Mutating an antibody against a TetR/AcrR family regulator

The target is a TetR/AcrR family transcriptional regulator from the Terrabacteria group.

Target sequence: MVQTRRKCHIMGNKERNSYVRNAITDALLEMLKTRDLSAITIGEITEKAQVSRNSFYRNFASKEDIIRQRILTYLNEWRNRMKSEKSADQKHIYFILFDIAEQHKDFFLLLRDTNLLYLLQDEFFKNFGPTDEDNEIAAYSKAFFTYSTYGFLETWIRRGMSRTAKEMKKMLDQGASDKDL

The site combines a largely hydrophobic helical surface, including Met82, Phe128, Ile137, Phe144 and Phe145, with an acidic loop running from Asp132 to Asn135.

Starting antibody Fv: VH: EVQLQESGPSLVKPSQTLSLTCSVTGDFTDRLFWSWIRKFPGNKLEYMGYIPRYLPNHYHPSLKSRISITRDTSKNQHYLQLSSVTTEDTATYYCANGNFEYWGEGTLVTVSA VL: DIVLTQSPATLSVTPGDSVSLSCRASQSVGRRLHWYQQKSHESPRLLIKYASKLESGIPSRFSGSGSGTDFTLSINSVETEDFGMYFCQQDKTNDTTFGGGTKLEIK

Predicted starting complex, target first:
């Protein structure tokens, strides 16, 4: 499913739309604690969130899009924190991502437990992966960056995120240097 | 999104090594691979080389024996070294990302006796 | 190396004129031909990538066309801020090259 090609809202009252989006997202995430996404209907989501189906479709293209937009929020937080960083050291880049994911640990573990990590992967590669417009060197550089970063993130999530972000950084510092990467 | 700034000496003597620094800030996905380009008097642009993060460096064949591009990721800096310079190396030197979407301001380097 | 030949070398126009700048490649680059503008005392700025894709923030009076070996940059109704140098660049191969440039100047 396509995701962020078009903004899900351009409306006059941004605060009202943000409230509606959060209500819908919170409703779905609560329902996912006990049910598979495939079994949850849009009608059930809108009823729990106390919004209309019209409000749902103004904000989201699908049930999956609710999850994709939440993922995109965290990826954009990572991107924004990286803009202010003085260092492009690979292990520091990983740490910032792990730090953000740790702050939202319950969400990522919920995606694992409900078999929705493919949505995380899709959004990650769409936002950071190589494109057909990249030249050869750019394409391989982006591929290496994206596959290695996502691989560490998904492995950590699948293993329960039992290490803290700081412990993950300590492990990576002991295992590799910038010369190896 | 990305800001690049070249720095280094503006005057270099023939046979010496030209050394320049590119300092980078901004979006990290645009900081994975860097290039150096120069513009000669007369407005001719010449690609010099790339430094990709995870692949071997790539250099213009005419410069391969004299050029070295390196980086320090902890400082977010890239370095150009061009050995055995002549007056024909007088140019404005730019750093840019690998797709040439973002360019530094450029720094003029004159090679003269 | 793929040689890019730009013509004319200099184009003198009055603001409001429409112009076309040519770039010819010595062998096919498909659509991997990109256009840059460089004003006096400024860095090159990407205008068009992939032969015809206008970069964000570039005025719609700029357009690009062509594929293979023959490419054109068009400026509809030149404005005073458009004067400067225009370069084409190919990245079909890792040995990327630039054209010799076209100087757009006020008549």
């Amino acid at each position: 499913m396509v995701q962020t090609r078009r903004k899900c809202h351009i409306m006059g009252n941004k605060e009202r739309n943000s409230y509606v989006r959060n209500a819908i997202t919170d409703a779905l995430l609560e329902m996912l604690k006990t049910r598979d996404l495939s079994a949850i209907t849009i009608g059930e989501i809108t009823e729990k969130a106390q919004v209309s189906r019209n409000s749902f479709y103004r904000n989201f293209a699908s049930k999956e899009d609710i999850i994709r937009q939440r993922i995109l929020t965290y990826l954009n937080e990572w991107r924004n924190r990286m803009k202010s960083e003085k260092s492009a050291d690979q292990k520091h880049i990983y740490f910032i991502l792990f730090d953000i994911a740790e702050q939202h640990k319950d969400f990522f573990l919920l995606l694992r437990d409900t078999n929705l990590l493919y949505l995380l992967q899709d959004e990650f590669f769409k936002n950071f992966g190589p494109t057909d417009e990249d030249n050869e060197i750019a394409a391989y550089s982006k591929a290496f960056f994206t596959y290695s970063t996502y691989g560490f993130l998904e492995t950590w999530i699948r293993r329960g995120m039992s290490r803290t972000a700081k412990e993950m950084k300590k492990m990576l510092d002991q295992g590799a240097s910038d010369k190896d990467l | 999104e990305v800001q690049l700034q070249e720095s280094g000496p503006s005057l270099v003597k023939p046979s010496q090594t030209l050394s320049l620094t590119c300092s980078v800030t901004g979006d990290f996905t645009d900081r994975l691979f860097w290039s150096w380009i120069r513009k000669f008097p007369g407005n001719k642009l010449e690609y010099m080389g790339y430094i990709p993060r995870y692949l071997p460096n790539h250099y213009h064949p005419s410069l391969k024996s004299r050029i070295s591009i390196t980086r320090d990721t902890s400082k977010n800096q890239h370095y150009l070294q061009l050995s055995s310079v002549t007056t024909e190396d007088t140019a404005t030197y730019y750093c840019a990302n690998g797709n040439f979407e973002y360019w530094g301001e450029g720094t003029l380097v004159t090679v003269s006796a | 190396d793929i040689v890019l030949t730009q013509s004319p070398a200099t184009l003198s126009v009055t603001p409001g004129d429409s112009v076309s700048l040519s770039c010819r490649a010595s062998q096919s680059v498909g659509r991997r031909l990109h256009w840059y503008q460089q004003k006096s005392h400024e860095s090159p700025r990407l205008l068009i990538k992939y032969a015809s894709k206008l970069e964000s923030g570039i005025p719609s009076r700029f357009s690009g066309s062509g594929s293979g070996t023959d490419f054109t940059l068009s400026i509809n109704s030149v404005e005073t801020e458009d004067f400067g140098m225009y370069f084409c660049q190919q990245d079909k191969t890792n040995d990327t090259t630039f054209g010799g440039g076209t100087k757009l100047e006020i008549k």

Numbering runs sequentially along each chain. Antibody residues are marked heavy or light; all others belong to the target. Every structure and change in binding here is computed, not measured. Each design is compared with the reference, the best design so far.

1. Problem: Heavy Thr29 rests on Phe128, and heavy Leu55 on Ile137 and Tyr140. Is heavy T29L/L55F predicted to improve on the starting antibody? Solution: Yes, and it becomes the reference. Heavy Leu29 reaches Phe145 as well as Phe128, while heavy Phe55 keeps only Tyr140. Leucine plausibly suits this aromatic patch better than polar threonine, but either mutation could supply the gain.

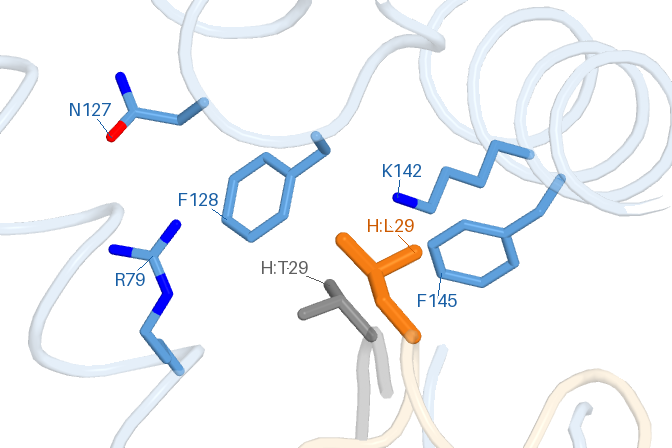
Heavy T29L near Phe128 and Phe145, with the old side chain gray, the new one orange and target residues blue. Here and below, any dashes link polar atoms that lie close in one sampled model; the text goes by what most predictions agree on, which may be fewer bonds.

2. Problem: Heavy Leu29 lies against Phe128 and Phe145. Does heavy L29F damage the interface? Solution: Yes, binding is predicted to suffer. The ring keeps both partners and adds Trp78 and Met82, so extra contact alone is not enough. Its bulk may be awkward here.

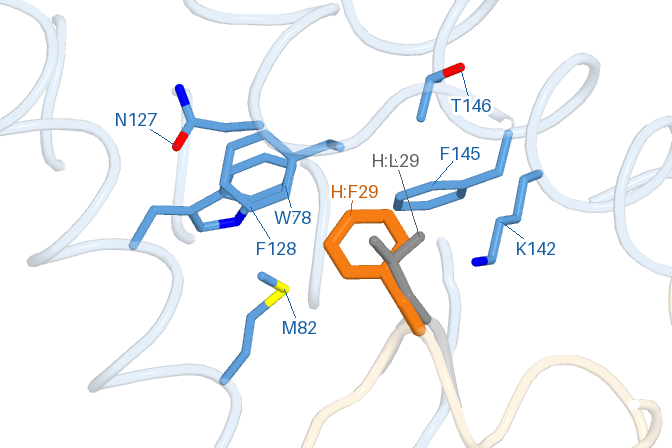
Heavy L29F among Trp78, Met82, Phe128 and Phe145.

3. Problem: Heavy Glu101 has no lasting contact with the target. Is the predicted effect of heavy E101D enhancing, neutral or detrimental? Solution: Neutral, so the reference stands. Aspartate keeps the charge and likewise finds no partner, which probably explains the indifference.

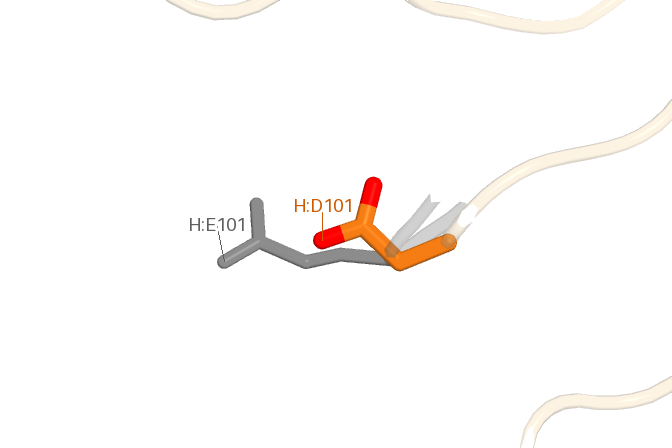
Heavy E101D, with no target residue close enough to draw.

4. Problem: Heavy Leu32 touches Ser141, Lys142 and Phe145, and heavy Asn99 hydrogen-bonds to Asp134 and Asn135. Does heavy L32Y/N99I lose affinity? Solution: Yes, the predicted loss is large, and the antibody cannot be placed reliably. Tyrosine may crowd the helix, and isoleucine's side chain cannot hydrogen-bond; either could be responsible.

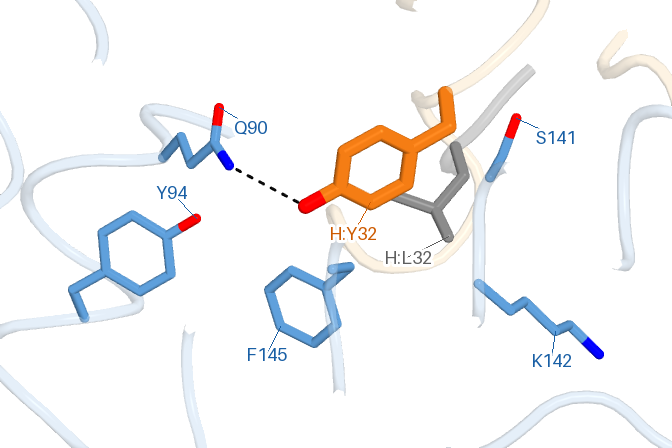
Heavy L32Y near Ser141, Lys142 and Phe145.

5. Problem: Heavy Asp27 forms a salt bridge with Arg79, and light Asp91 touches Asn135. Is heavy D27I/light D91Q predicted to beat the reference? Solution: No, it is a long step backward, with no trustworthy binding geometry. Both mutations remove a negative charge, and isoleucine cannot pair with arginine, but their effects cannot be separated.

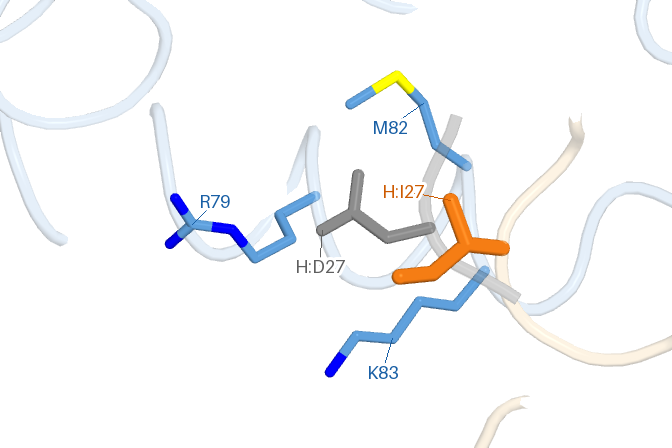
Heavy D27I, laid onto the earlier design's pose, near Arg79, Met82 and Lys83.

6. Problem: Heavy Leu29 contacts Phe128 and Phe145, and heavy Pro52 contacts Ile137. Does heavy L29I/P52A harm the interface? Solution: No, predicted binding holds, and the reference stays. Heavy Ile29 keeps Phe145 and trades Phe128 for Lys142, while heavy Ala52 only grazes Ile137. Both mutations seem tolerated, unless their effects cancel.

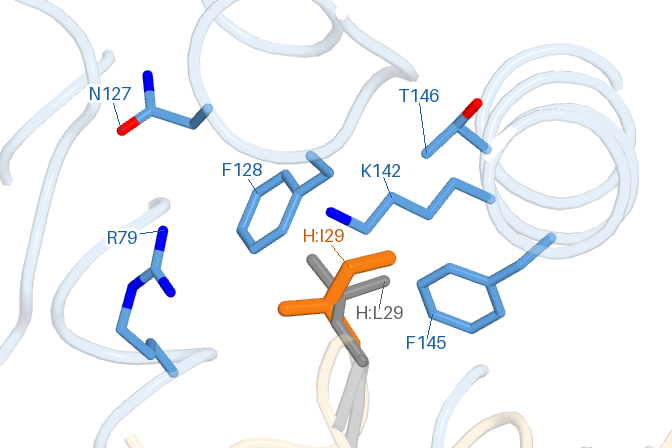
Heavy L29I near Phe128, Lys142 and Phe145.

7. Problem: The backbone of heavy Gly98 hydrogen-bonds to Asn135. How would you classify heavy G98R? Solution: Strongly detrimental to predicted affinity. That bond disappears, and neighboring heavy Asn99 loses its bonds to Asp134 and the Asn135 backbone. Despite the nearby acids, arginine probably disturbs a close fit that depends on glycine's small size or flexibility.

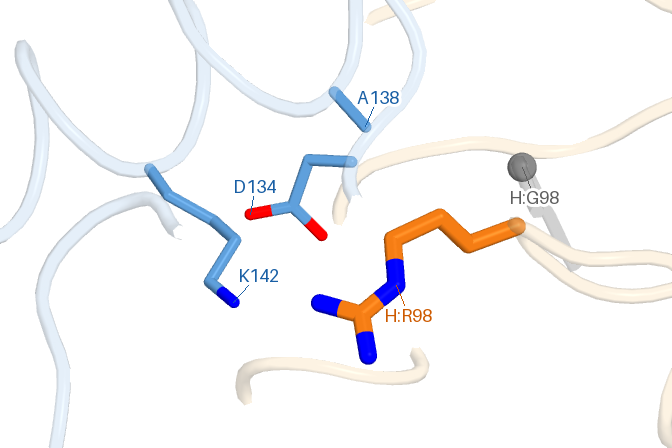
Heavy G98R near Asp134, Ala138 and Lys142.

8. Problem: Light Tyr50 leans on Glu133 and hydrogen-bonds to the Asp132 backbone. Does light Y50V lose affinity? Solution: No, it gains predicted affinity and becomes the reference. Valine keeps the Glu133 contact and gives up the bond. The contacts do not explain the gain, though a smaller side chain may let the acidic loop settle more comfortably.

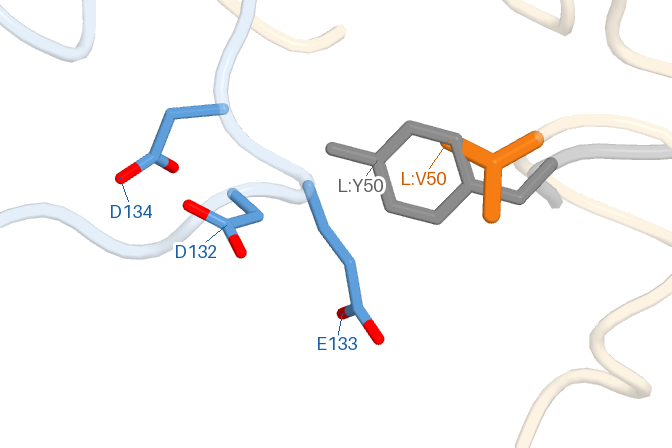
Light Y50V beside Asp132, Glu133 and Asp134.

9. Problem: Heavy Tyr54 hydrogen-bonds to Gln90 and nestles against Ser141, Phe144, Phe145 and Leu181. Is heavy Y54F predicted to be an improvement? Solution: No, a step backward. Phenylalanine retains only Phe144 and Leu181. The missing hydroxyl likely both bonds to Gln90 and helps seat the ring.

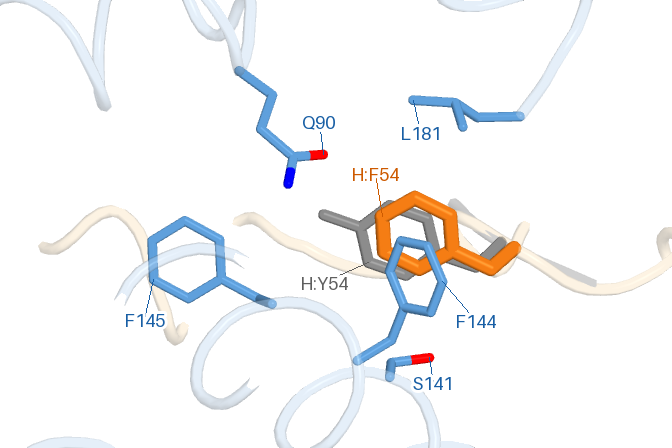
Heavy Y54F among Gln90, Ser141, Phe144, Phe145 and Leu181.

10. Problem: Light Asp91 sits against Asn135, while light Asn94 only brushes Glu136 and Ile137. Does light D91S/N94L damage the interface? Solution: Yes, binding is expected to suffer. Light Leu94 meets Ile137, but light Ser91 scarcely reaches Asn135, and light Arg32 loses Asn135 and its bond to the Glu133 backbone. A looser hold on the loop may outweigh the new packing, though neither mutation is tested alone.

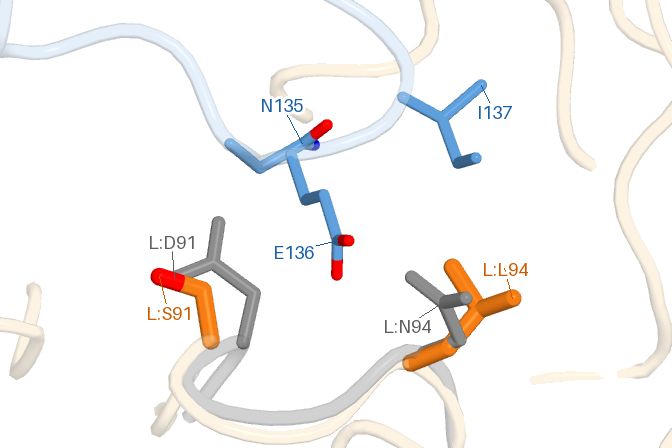
Light D91S/N94L beside Asn135, Glu136 and Ile137.

11. Problem: Heavy Arg31 hydrogen-bonds to the Glu85 backbone, and light Val50 touches Glu133. Is heavy R31I/light V50Y enhancing, neutral or detrimental? Solution: Severely detrimental, by prediction. Heavy Ile31 exchanges the bond for contact with Ala88, and light Tyr50 finds no stable partner. Undoing design 8 probably costs something, and losing the arginine may add to it.

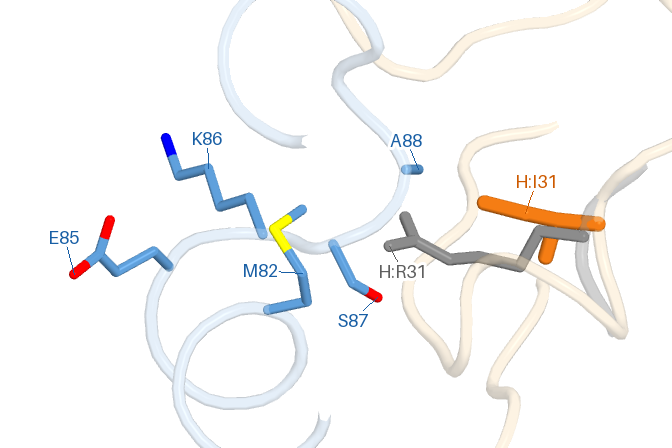
Heavy R31I near Glu85, Lys86, Ser87 and Ala88.

12. Problem: Heavy Tyr54 bonds to Gln90 amid aromatic neighbors, and heavy Gly98 to Asn135. Does heavy Y54F/G98S lose affinity? Solution: Yes, predicted affinity falls sharply. The Gln90 bond goes; heavy Ser98 keeps its backbone bond, but heavy Asn99 loses one to Asn135. The drop exceeds that of heavy Y54F alone, suggesting that even serine fits poorly in place of this glycine.

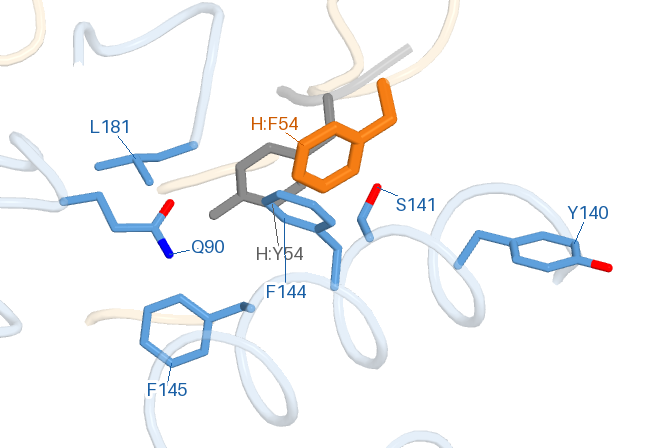
Heavy Y54F near Gln90, Ser141, Phe144 and Leu181.

13. Problem: Heavy Phe28 lies among Met82, Ala88, Ile93 and Phe145, and light Arg32 hydrogen-bonds to the backbone from Asp132 to Asp134. Is heavy F28L/light R32L predicted to surpass the reference? Solution: No, it falls far behind. Heavy Leu28 keeps only Ile93 and Phe145, and light Leu32 merely skims Asp132. Poorer hydrophobic filling and lost bonds to the loop may both contribute.

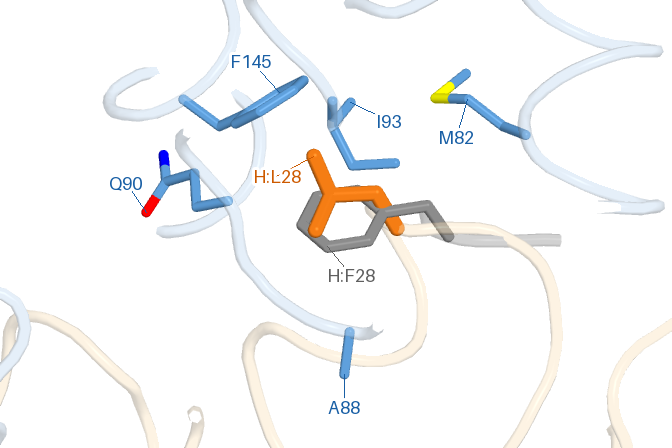
Heavy F28L among Met82, Ala88, Ile93 and Phe145.

14. Problem: Heavy Tyr54 links Gln90 to the surface around Phe144 and Phe145. Does heavy Y54K hurt the interface? Solution: Yes, modelled binding weakens. Lysine touches Phe144 and Leu181 and bonds to the Asp178 backbone, but loses Gln90, Ser141 and Phe145. As with phenylalanine, this suggests that ring and hydroxyl are needed together.

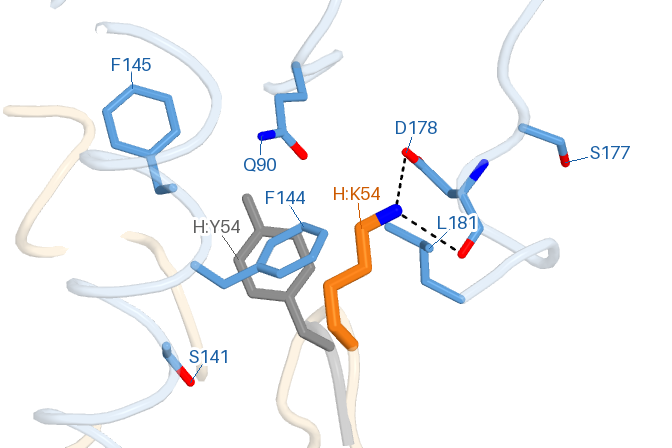
Heavy Y54K near Gln90, Phe144, Asp178 and Leu181.

15. Problem: Heavy Phe33 presses on Ile137 and Ala138. Which class does heavy F33V belong in? Solution: Enhancing, by prediction, and it becomes the reference. Valine keeps only Ile137, but heavy Phe55 now reaches that residue too, and light Asp91 gains a hydrogen bond to Asn135. Removing bulk may let these neighbors approach more closely.

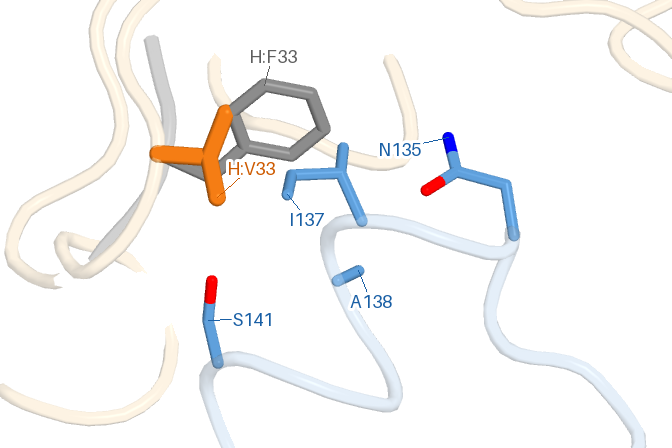
Heavy F33V near Asn135, Ile137 and Ala138.

Design 15 is the best overall, carrying heavy T29L/F33V/L55F and light Y50V. It is predicted to bind far better than the starting antibody, with a confidently modelled interface.

Final antibody: VH: EVQLQESGPSLVKPSQTLSLTCSVTGDFLDRLVWSWIRKFPGNKLEYMGYIPRYFPNHYHPSLKSRISITRDTSKNQHYLQLSSVTTEDTATYYCANGNFEYWGEGTLVTVSA VL: DIVLTQSPATLSVTPGDSVSLSCRASQSVGRRLHWYQQKSHESPRLLIKVASKLESGIPSRFSGSGSGTDFTLSINSVETEDFGMYFCQQDKTNDTTFGGGTKLEIK

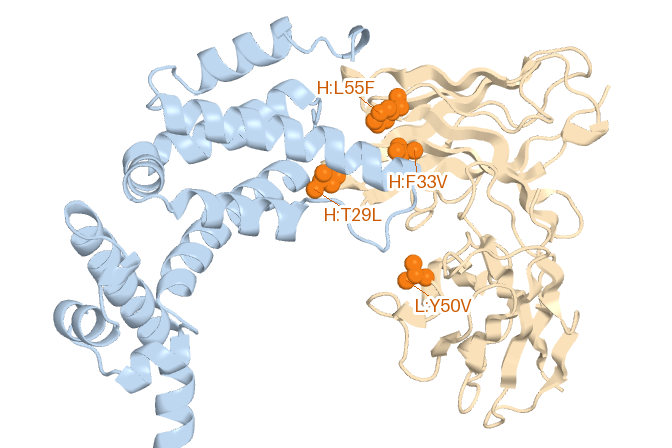
The final complex, with the target pale blue, the antibody pale orange and side chains that differ from the start as orange spheres.

What does this target want? On the helical surface, the predictions favor tyrosine at heavy 54, bonding to Gln90 while packing on Phe144 and Phe145, and a medium aliphatic side chain at heavy 29. At the acidic loop they favor glycine at heavy 98. Compact valines do better than aromatic rings at heavy 33 and light 50.

Evidence from paired mutations is less certain. It supports hydrophobic heavy Phe28, Leu32 and Phe55 against the helices, polar heavy Asn99, light Arg32 and light Asp91 around Asp132 to Asn135, and keeping heavy Asp27 and Arg31. The predictions discourage phenylalanine at heavy 29, enlarging heavy Gly98, and trading the loop's hydrogen-bonding partners for hydrophobic side chains.